Mutating a minibinder against a Pam3 plug gp18 domain protein

The target is a cyanophage baseplate Pam3 plug gp18 domain-containing protein from Gammaproteobacteria: MKRIPISSEPLQEQSFDFAGRRLRLTLRYNSIGDHWAFDLLDESDNTWLAQGLTLVVGVPMLWRSTLPFFLWLDDLSGVGLDPMGGKDMGSRCLLYIGEKSEVQP

The starting design is a 63-residue minibinder: SPFSKRERKRFVEQFRREFKANGMNPSEKEAEDILDELIKKYGATTYREVLYAFARYLNLELP

Modelled complex:
């Protein structure tokens, strides 16, 4: 698993290399719904892999996709608490990307 | 229903986006049925609860 360095900024974007792809990740906080969402772009072919998907703690996001990787949001408190308000991302909640082959036989 | 027509429409649109990113393409009616199931069977009553319940349903509970 590789940690993606995120913050609590309500709109943030970064690009990084993973599993042979150049990825652009955008995170958005929705203050009305009090939840976070992500967009994921494969910059190598300009293909959207995800648009406006909900960030949830303890769920292998994109697991059922054909992609070789997934996103994982961890809760440092250890009880599986989803991010609340706009301040938990990047502090109590940390984001990871991992290869699916690493977590199953 | 604890949700307005506008909120239900937004949930259905969100569910379809989540499904598509995971290689599935349910109809609008199938997404509405899942929303109703989450509201009724699993006790999701707030916006956050619906979205988080759906993400868990999609990634952990589907066969």
């Amino acid at each position: 698993m590789k940690r993606i360095p995120i913050s609590s900024e309500p709109l943030q974007e970064q690009s990084f290399d993973f599993a042979g792809r150049r990825l652009r990740l955008t995170l958005r906080y929705n203050s009305i719904g009090d939840h976070w969402a992500f967009d994921l772009l494969d910059e190598s072919d300009n293909t959207w892999l995800a648009q406006g998907l909900t960030l949830v703690v303890g769920v292998p996001m994109l697991w059922r996709s054909t992609l070789p990787f997934f996103l994982w949001l961890d809760d440092l408190s250890g009880v599986g608490l989803d991010p609340m308000g706009g301040k938990d991302m990047g502090s109590r909640c940390l984001l990871y990307i991992g290869e699916k082959s690493e977590v199953q036989p | 229903s604890p949700f307005s027509k506008r909120e239900r429409k937004r949930f259905v649109e969100q569910f379809r986006r989540e499904f598509k990113a995971n290689g599935m393409n349910p109809s609008e009616k199938e997404a509405e049925d899942i929303l109703d199931e989450l509201i009724k069977k699993y006790g999701a009553t707030t916006y956050r609860e619906v979205l988080y319940a759906f993400a868990r349903y999609l990634n952990l509970e589907l066969p």

The binder's first helix meets the target strand at Gly52 to Thr54 and reaches target Arg64. Its third helix lies across target Asp34, His35 and the loops at Val56 to Pro60 and Asp82 to Met84. All complexes here are modeled, and all binding outcomes are predictions rather than measurements. Each design is made from, and compared with, the best so far, called the incumbent. Mutations always refer to the binder.

1. Q: In helix 3, binder Arg48 forms a salt bridge with target Asp34 and hydrogen bonds to the target backbone, while Leu60 grazes target Val59 and Pro60. Would dropping Arg48His/Leu60Ser mean missing a better binder?

A: No, predicted binding declines. His48 keeps only its packing against target Met84, Ser60 has no lasting contact, and the binder's tail loses its hydrogen bonds to target Arg64. The shorter, mostly neutral histidine probably cannot replace arginine's polar network.

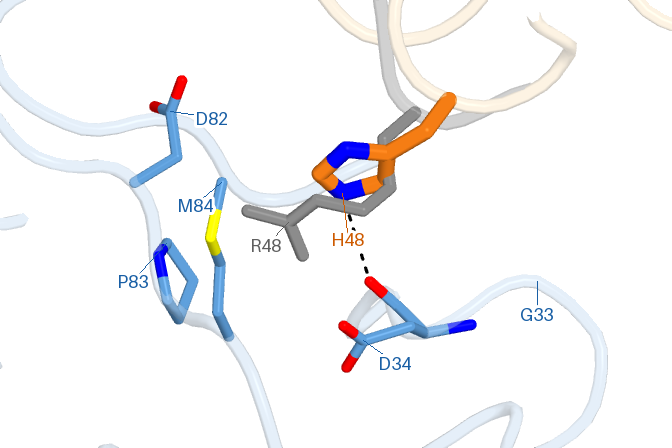
Arg48His near target Asp34, Pro83 and Met84, with the old side chain gray, the new one orange and target residues blue. These views use one predicted model apiece and draw its polar contacts as dashes; the description keeps to bonds found in a majority of the models.

2. Q: Binder Leu60 skims target Val59 and Pro60, and the backbone of terminal Pro63 hydrogen-bonds to target Arg64. Is binding diminished in Leu60Tyr/Pro63Gln?

A: No, it is predicted to be enhanced, and this becomes the incumbent. Tyr60 rests against target Val59 and Pro60 and hydrogen-bonds to the Gly58 backbone, while Gln63 only brushes target Arg64. A ring with a polar tip plausibly suits this loop, though neither mutation is tested alone.

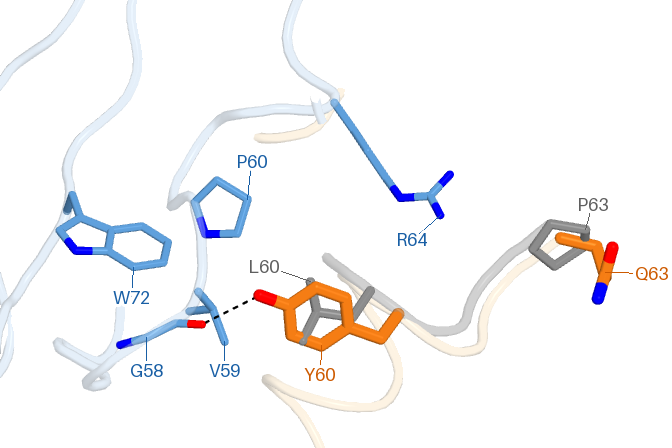
Leu60Tyr/Pro63Gln with target Gly58, Val59, Pro60 and Arg64.

3. Q: Binder Asn22, in helix 1, hydrogen-bonds to the backbone of target Arg64, and Tyr47, in helix 3, leans on target His35. How does Asn22Glu/Tyr47Trp compare with the incumbent?

A: Its predicted affinity falls far short. Glu22 hydrogen-bonds to the target backbone from Leu62 to Arg64, and Trp47 to target His35, so the contacts do not explain the loss.

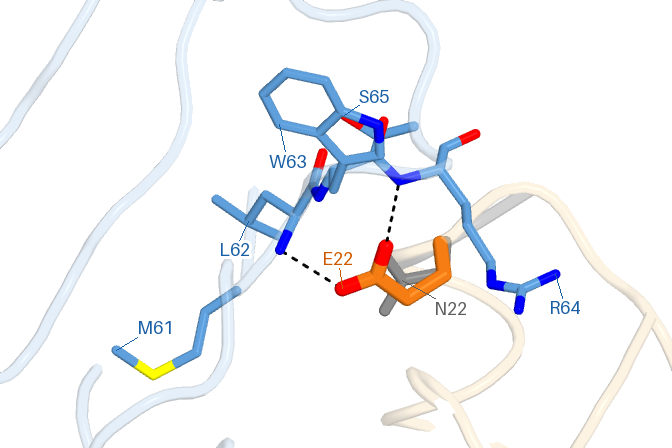
Asn22Glu beside target Leu62, Trp63 and Arg64.

4. Q: In helix 3, binder Tyr52 lies against target Thr54, Val56 and Asp82, and Asn59 against target Val59 and Pro60. Will the target be bound less tightly after Tyr52Phe/Asn59Arg?

A: Yes, far less tightly in the prediction. Both replacements keep those partners, though binder Tyr60 slips off target Val59. Arginine's charge may be unwelcome on this nonpolar patch.

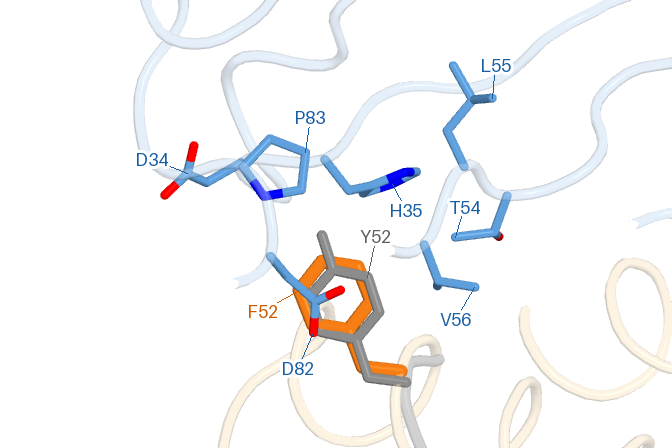
Tyr52Phe near target Thr54, Val56 and Asp82.

5. Q: Binder Asn22 meets target Arg64, and Tyr52 covers target Thr54, Val56 and Asp82. How does Asn22Gln/Tyr52Thr look for binding?

A: Poor: modeled binding deteriorates sharply. Gln22 keeps its backbone hydrogen bond and adds target Leu62, Thr52 loses target Thr54, and binder Arg48 loses two hydrogen bonds to the target backbone. Disturbing that neighboring network may contribute.

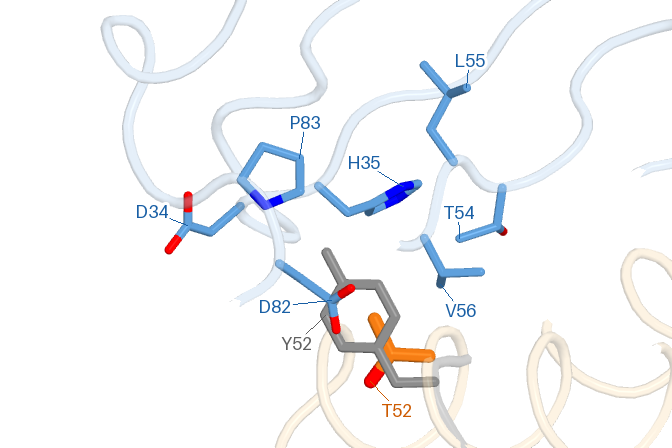
Tyr52Thr with target Thr54, Val56 and Asp82.

6. Q: Binder Glu18, in helix 1, touches target Leu53 and hydrogen-bonds to the side chain and backbone of target Thr54, which binder Tyr52 also contacts. Judge Glu18Gly/Tyr52Trp: does binding drop?

A: Yes, predicted binding drops steeply, and no reliable docking emerges. Glycine cannot make those bonds and may loosen the helix, while tryptophan may crowd the site.

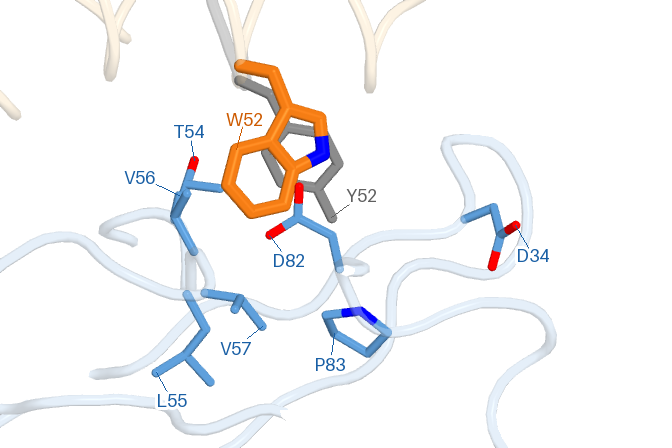
Tyr52Trp laid onto the earlier design's pose, near target Thr54, Val56 and Asp82.

7. Q: Binder Arg17, in helix 1, grazes target Gln51 to Leu53, and Leu51, in helix 3, sits against target His35. Would discarding Arg17Phe/Leu51Lys cost us a better binder?

A: No, computed binding declines greatly, and the binder's placement becomes uncertain. Burying a lysine where leucine packed is one plausible penalty.

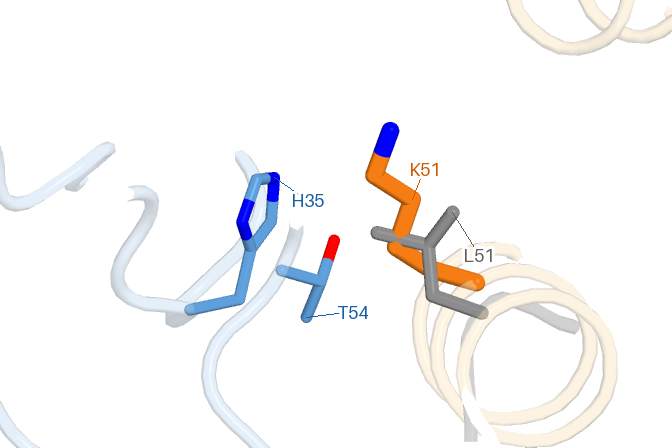
Leu51Lys beside target His35 and Thr54.

8. Q: Binder Glu18 and Asn22 hydrogen-bond to target Thr54 and Arg64, respectively. Is binding diminished in Glu18Asp/Asn22Leu?

A: Yes, greatly, by prediction. Asp18 retains only target Leu53, and Leu22 scarcely reaches target Ser65. Aspartate seems too short and leucine has no polar side chain, and new contacts from helix 3 apparently fail to compensate.

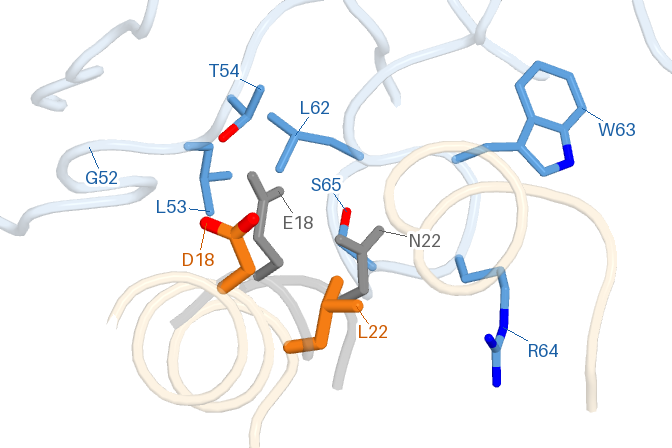
Glu18Asp/Asn22Leu with target Leu53, Thr54, Arg64 and Ser65.

9. Q: Binder Tyr52 contacts target Thr54, Val56 and Asp82, and Asn59 contacts target Val59 and Pro60. How does Tyr52Ile/Asn59Tyr compare in affinity?

A: It is predicted to outperform the incumbent, and replaces it. Ile52 touches only target Asp82, but Tyr59 spreads along target Val59 through Trp63 and hydrogen-bonds to the Leu62 backbone there. Binder Arg48 adds a bond to the backbone of target Asp82, and Tyr60 now packs against target Gly58. Broader loop coverage may outweigh the contacts lost at 52, although the two effects are not separated.

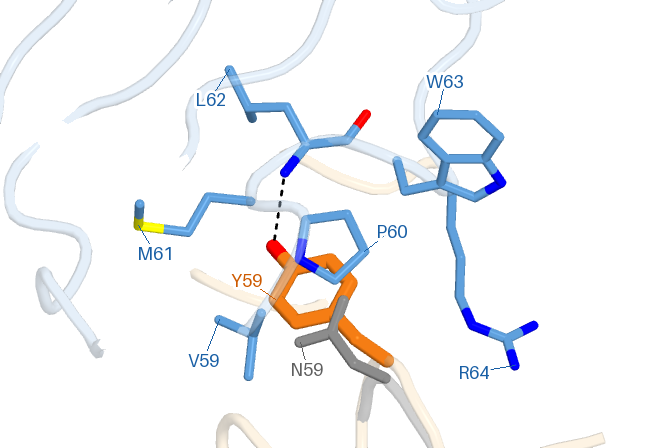
Asn59Tyr along target Val59 through Arg64.

10. Q: In helix 3, binder Leu51 now touches target His35 and Thr54, and Ala55 sits on target Val56. Will the target be held less tightly after Leu51Ile/Ala55Val?

A: Yes, much weaker binding is expected. The binder adopts another pose, with Ile51 on target Met1 and Trp72 and Val55 on target Trp63 and Val103. Side chains branching near the backbone may fit the original site poorly.

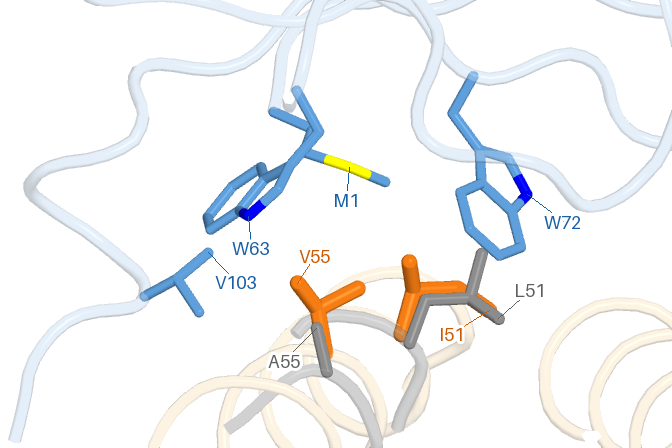
Leu51Ile/Ala55Val, with the old binder laid onto the new pose, near target Met1, Trp63, Trp72 and Val103.

11. Q: Binder Arg16, in helix 1, has no persistent target contact, while Ala55 meets target Val56. How does Arg16Lys/Ala55Val look?

A: Poor: predicted binding is far weaker, with no dependable pose. Because the lysine swap is conservative and outside the interface, valine's extra bulk is the likelier cause.

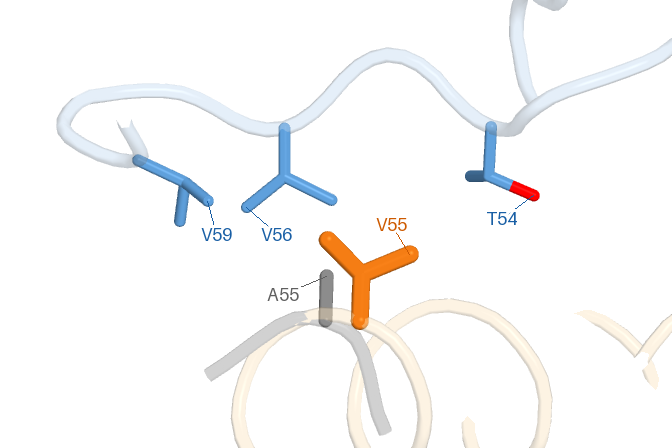
Ala55Val near target Thr54, Val56 and Val59.

12. Q: Binder Arg17 brushes target Gln51 and Leu53, and Leu51 contacts target His35 and Thr54. Judge Arg17Lys/Leu51Ile: does binding drop?

A: Yes, computed binding drops. Lys17 stays peripheral, while Ile51 keeps target Thr54 but loses His35. Leucine's shape probably fills this space better.

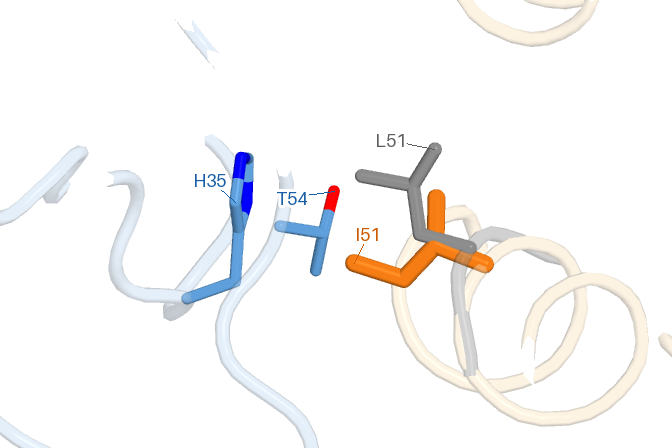
Leu51Ile beside target His35 and Thr54.

13. Q: Binder Glu18 hydrogen-bonds to target Thr54, and the backbone of Leu62, in the binder's tail, to target Arg64. Would skipping Glu18Val/Leu62Val mean missing a better binder?

A: No, predicted binding declines severely, and the complex cannot be modeled with confidence. Valine can still offer a backbone bond at 62, so losing glutamate's carboxylate seems the greater cost.

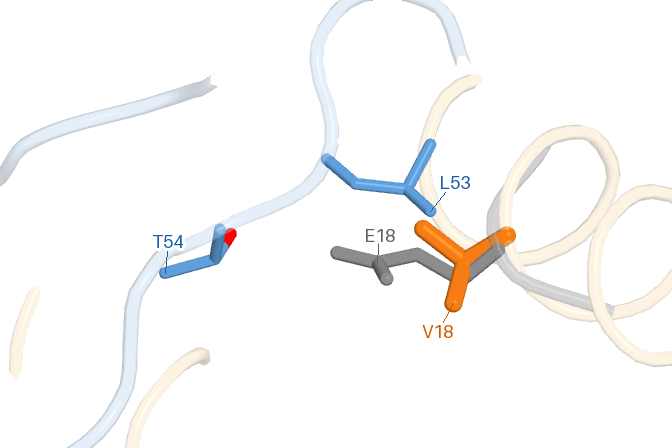
Glu18Val laid onto the earlier design's pose, beside target Leu53 and Thr54.

14. Q: Binder Tyr47 and Leu51 both press on target His35, and Leu51 also on target Thr54. Is binding diminished in Tyr47Ser/Leu51Thr?

A: Yes, a large loss is predicted. Ser47 merely skims target Gly33, while Thr51 keeps both partners. Two small polar side chains probably cover this surface less well.

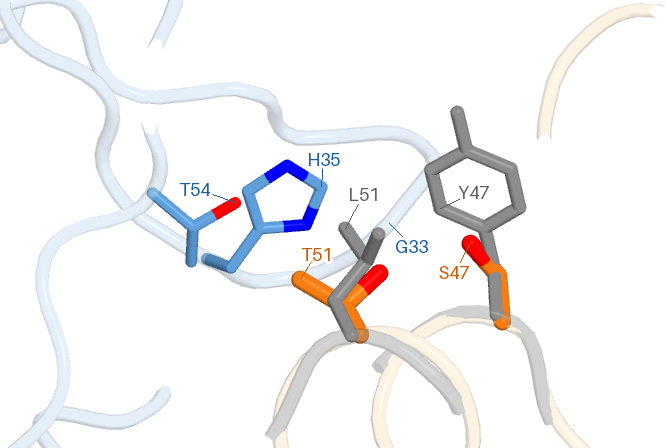
Tyr47Ser/Leu51Thr with target Gly33, His35 and Thr54.

15. Q: Binder Arg56, in helix 3, forms a salt bridge with target Asp82, and the binder's Leu62 backbone bonds to target Arg64. How does Arg56Val/Leu62Ser compare with the incumbent?

A: It falls far short in computed affinity and finds no convincing pose. Removing the charge that pairs with target Asp82 is a plausible cause, though serine may contribute.

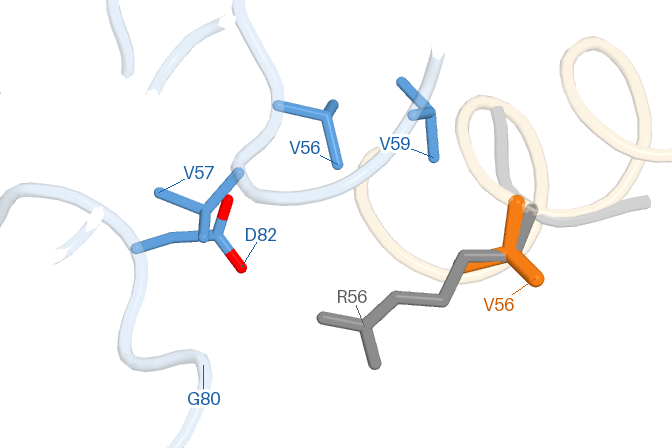
Arg56Val laid onto the earlier design's pose, near target Val57 and Asp82.

16. Q: Binder Glu18 bonds to target Thr54, and Arg48 to target Asp34, Asp82 and Pro83. Will the target be bound less tightly after Glu18Phe/Arg48Phe?

A: Yes, far less tightly by prediction, with no trustworthy placement. Phenylalanine supplies neither those hydrogen bonds nor a salt bridge, so both helices probably lose an anchor.

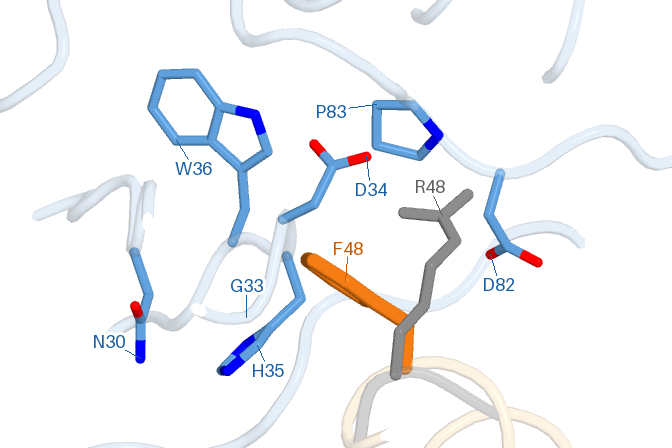
Arg48Phe laid onto the earlier design's pose, near target Asp34, Asp82 and Pro83.

17. Q: Binder Leu51 rests on target His35 and Thr54, and Ala55 on target Val56. How does Leu51Val/Ala55Val look?

A: Unremarkable: predicted binding is about unchanged, and the incumbent stays. The pose differs, however, with Val51 on target Met1 and Trp72 and Val55 on target Pro60, Trp63, Trp72 and Val103. This alternative nonpolar patch may compensate, so the tie does not show that valines fit the original site.

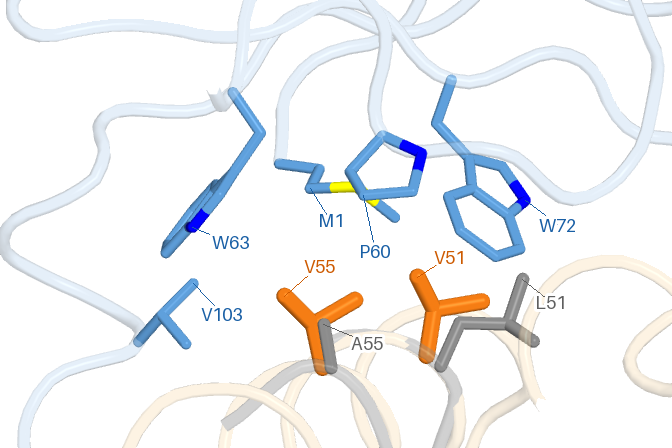
Leu51Val/Ala55Val, with the old binder laid onto the new pose, near target Met1, Pro60, Trp63, Trp72 and Val103.

The best overall is design 9, which carries Tyr52Ile/Asn59Tyr/Leu60Tyr/Pro63Gln and is predicted to bind far better than the start, through a confidently modeled interface: SPFSKRERKRFVEQFRREFKANGMNPSEKEAEDILDELIKKYGATTYREVLIAFARYLYYELQ

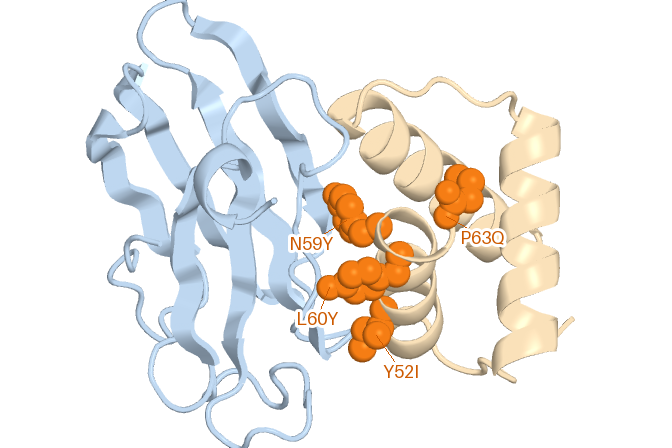
The final complex, with the target pale blue, the binder pale orange and side chains that differ from the start as orange spheres.

The predictions favor a binder with polar anchors around a snugly packed center, though paired mutations leave each position's role an inference. On helix 1, they favor Glu18, long enough to hydrogen-bond to target Thr54, and Asn22, a small amide at the backbone of target Arg64. On helix 3, they favor positive Arg48 and Arg56 opposite target Asp34 and Asp82, aromatic Tyr47 and nonpolar Leu51 over target His35, and a small Ala55 against target Val56. Tyrosines at binder positions 59 and 60 offer both packing and backbone hydrogen bonds to the target loop from Gly58 to Trp63, and isoleucine is accepted at 52 alongside Tyr59.

The predictions disfavor shortening the charged anchors or making them nonpolar, putting charge at 51 or 59, and adding bulk at 55, where every valine design loses the original pose. Extra hydrogen bonds alone are no assurance of better predicted binding.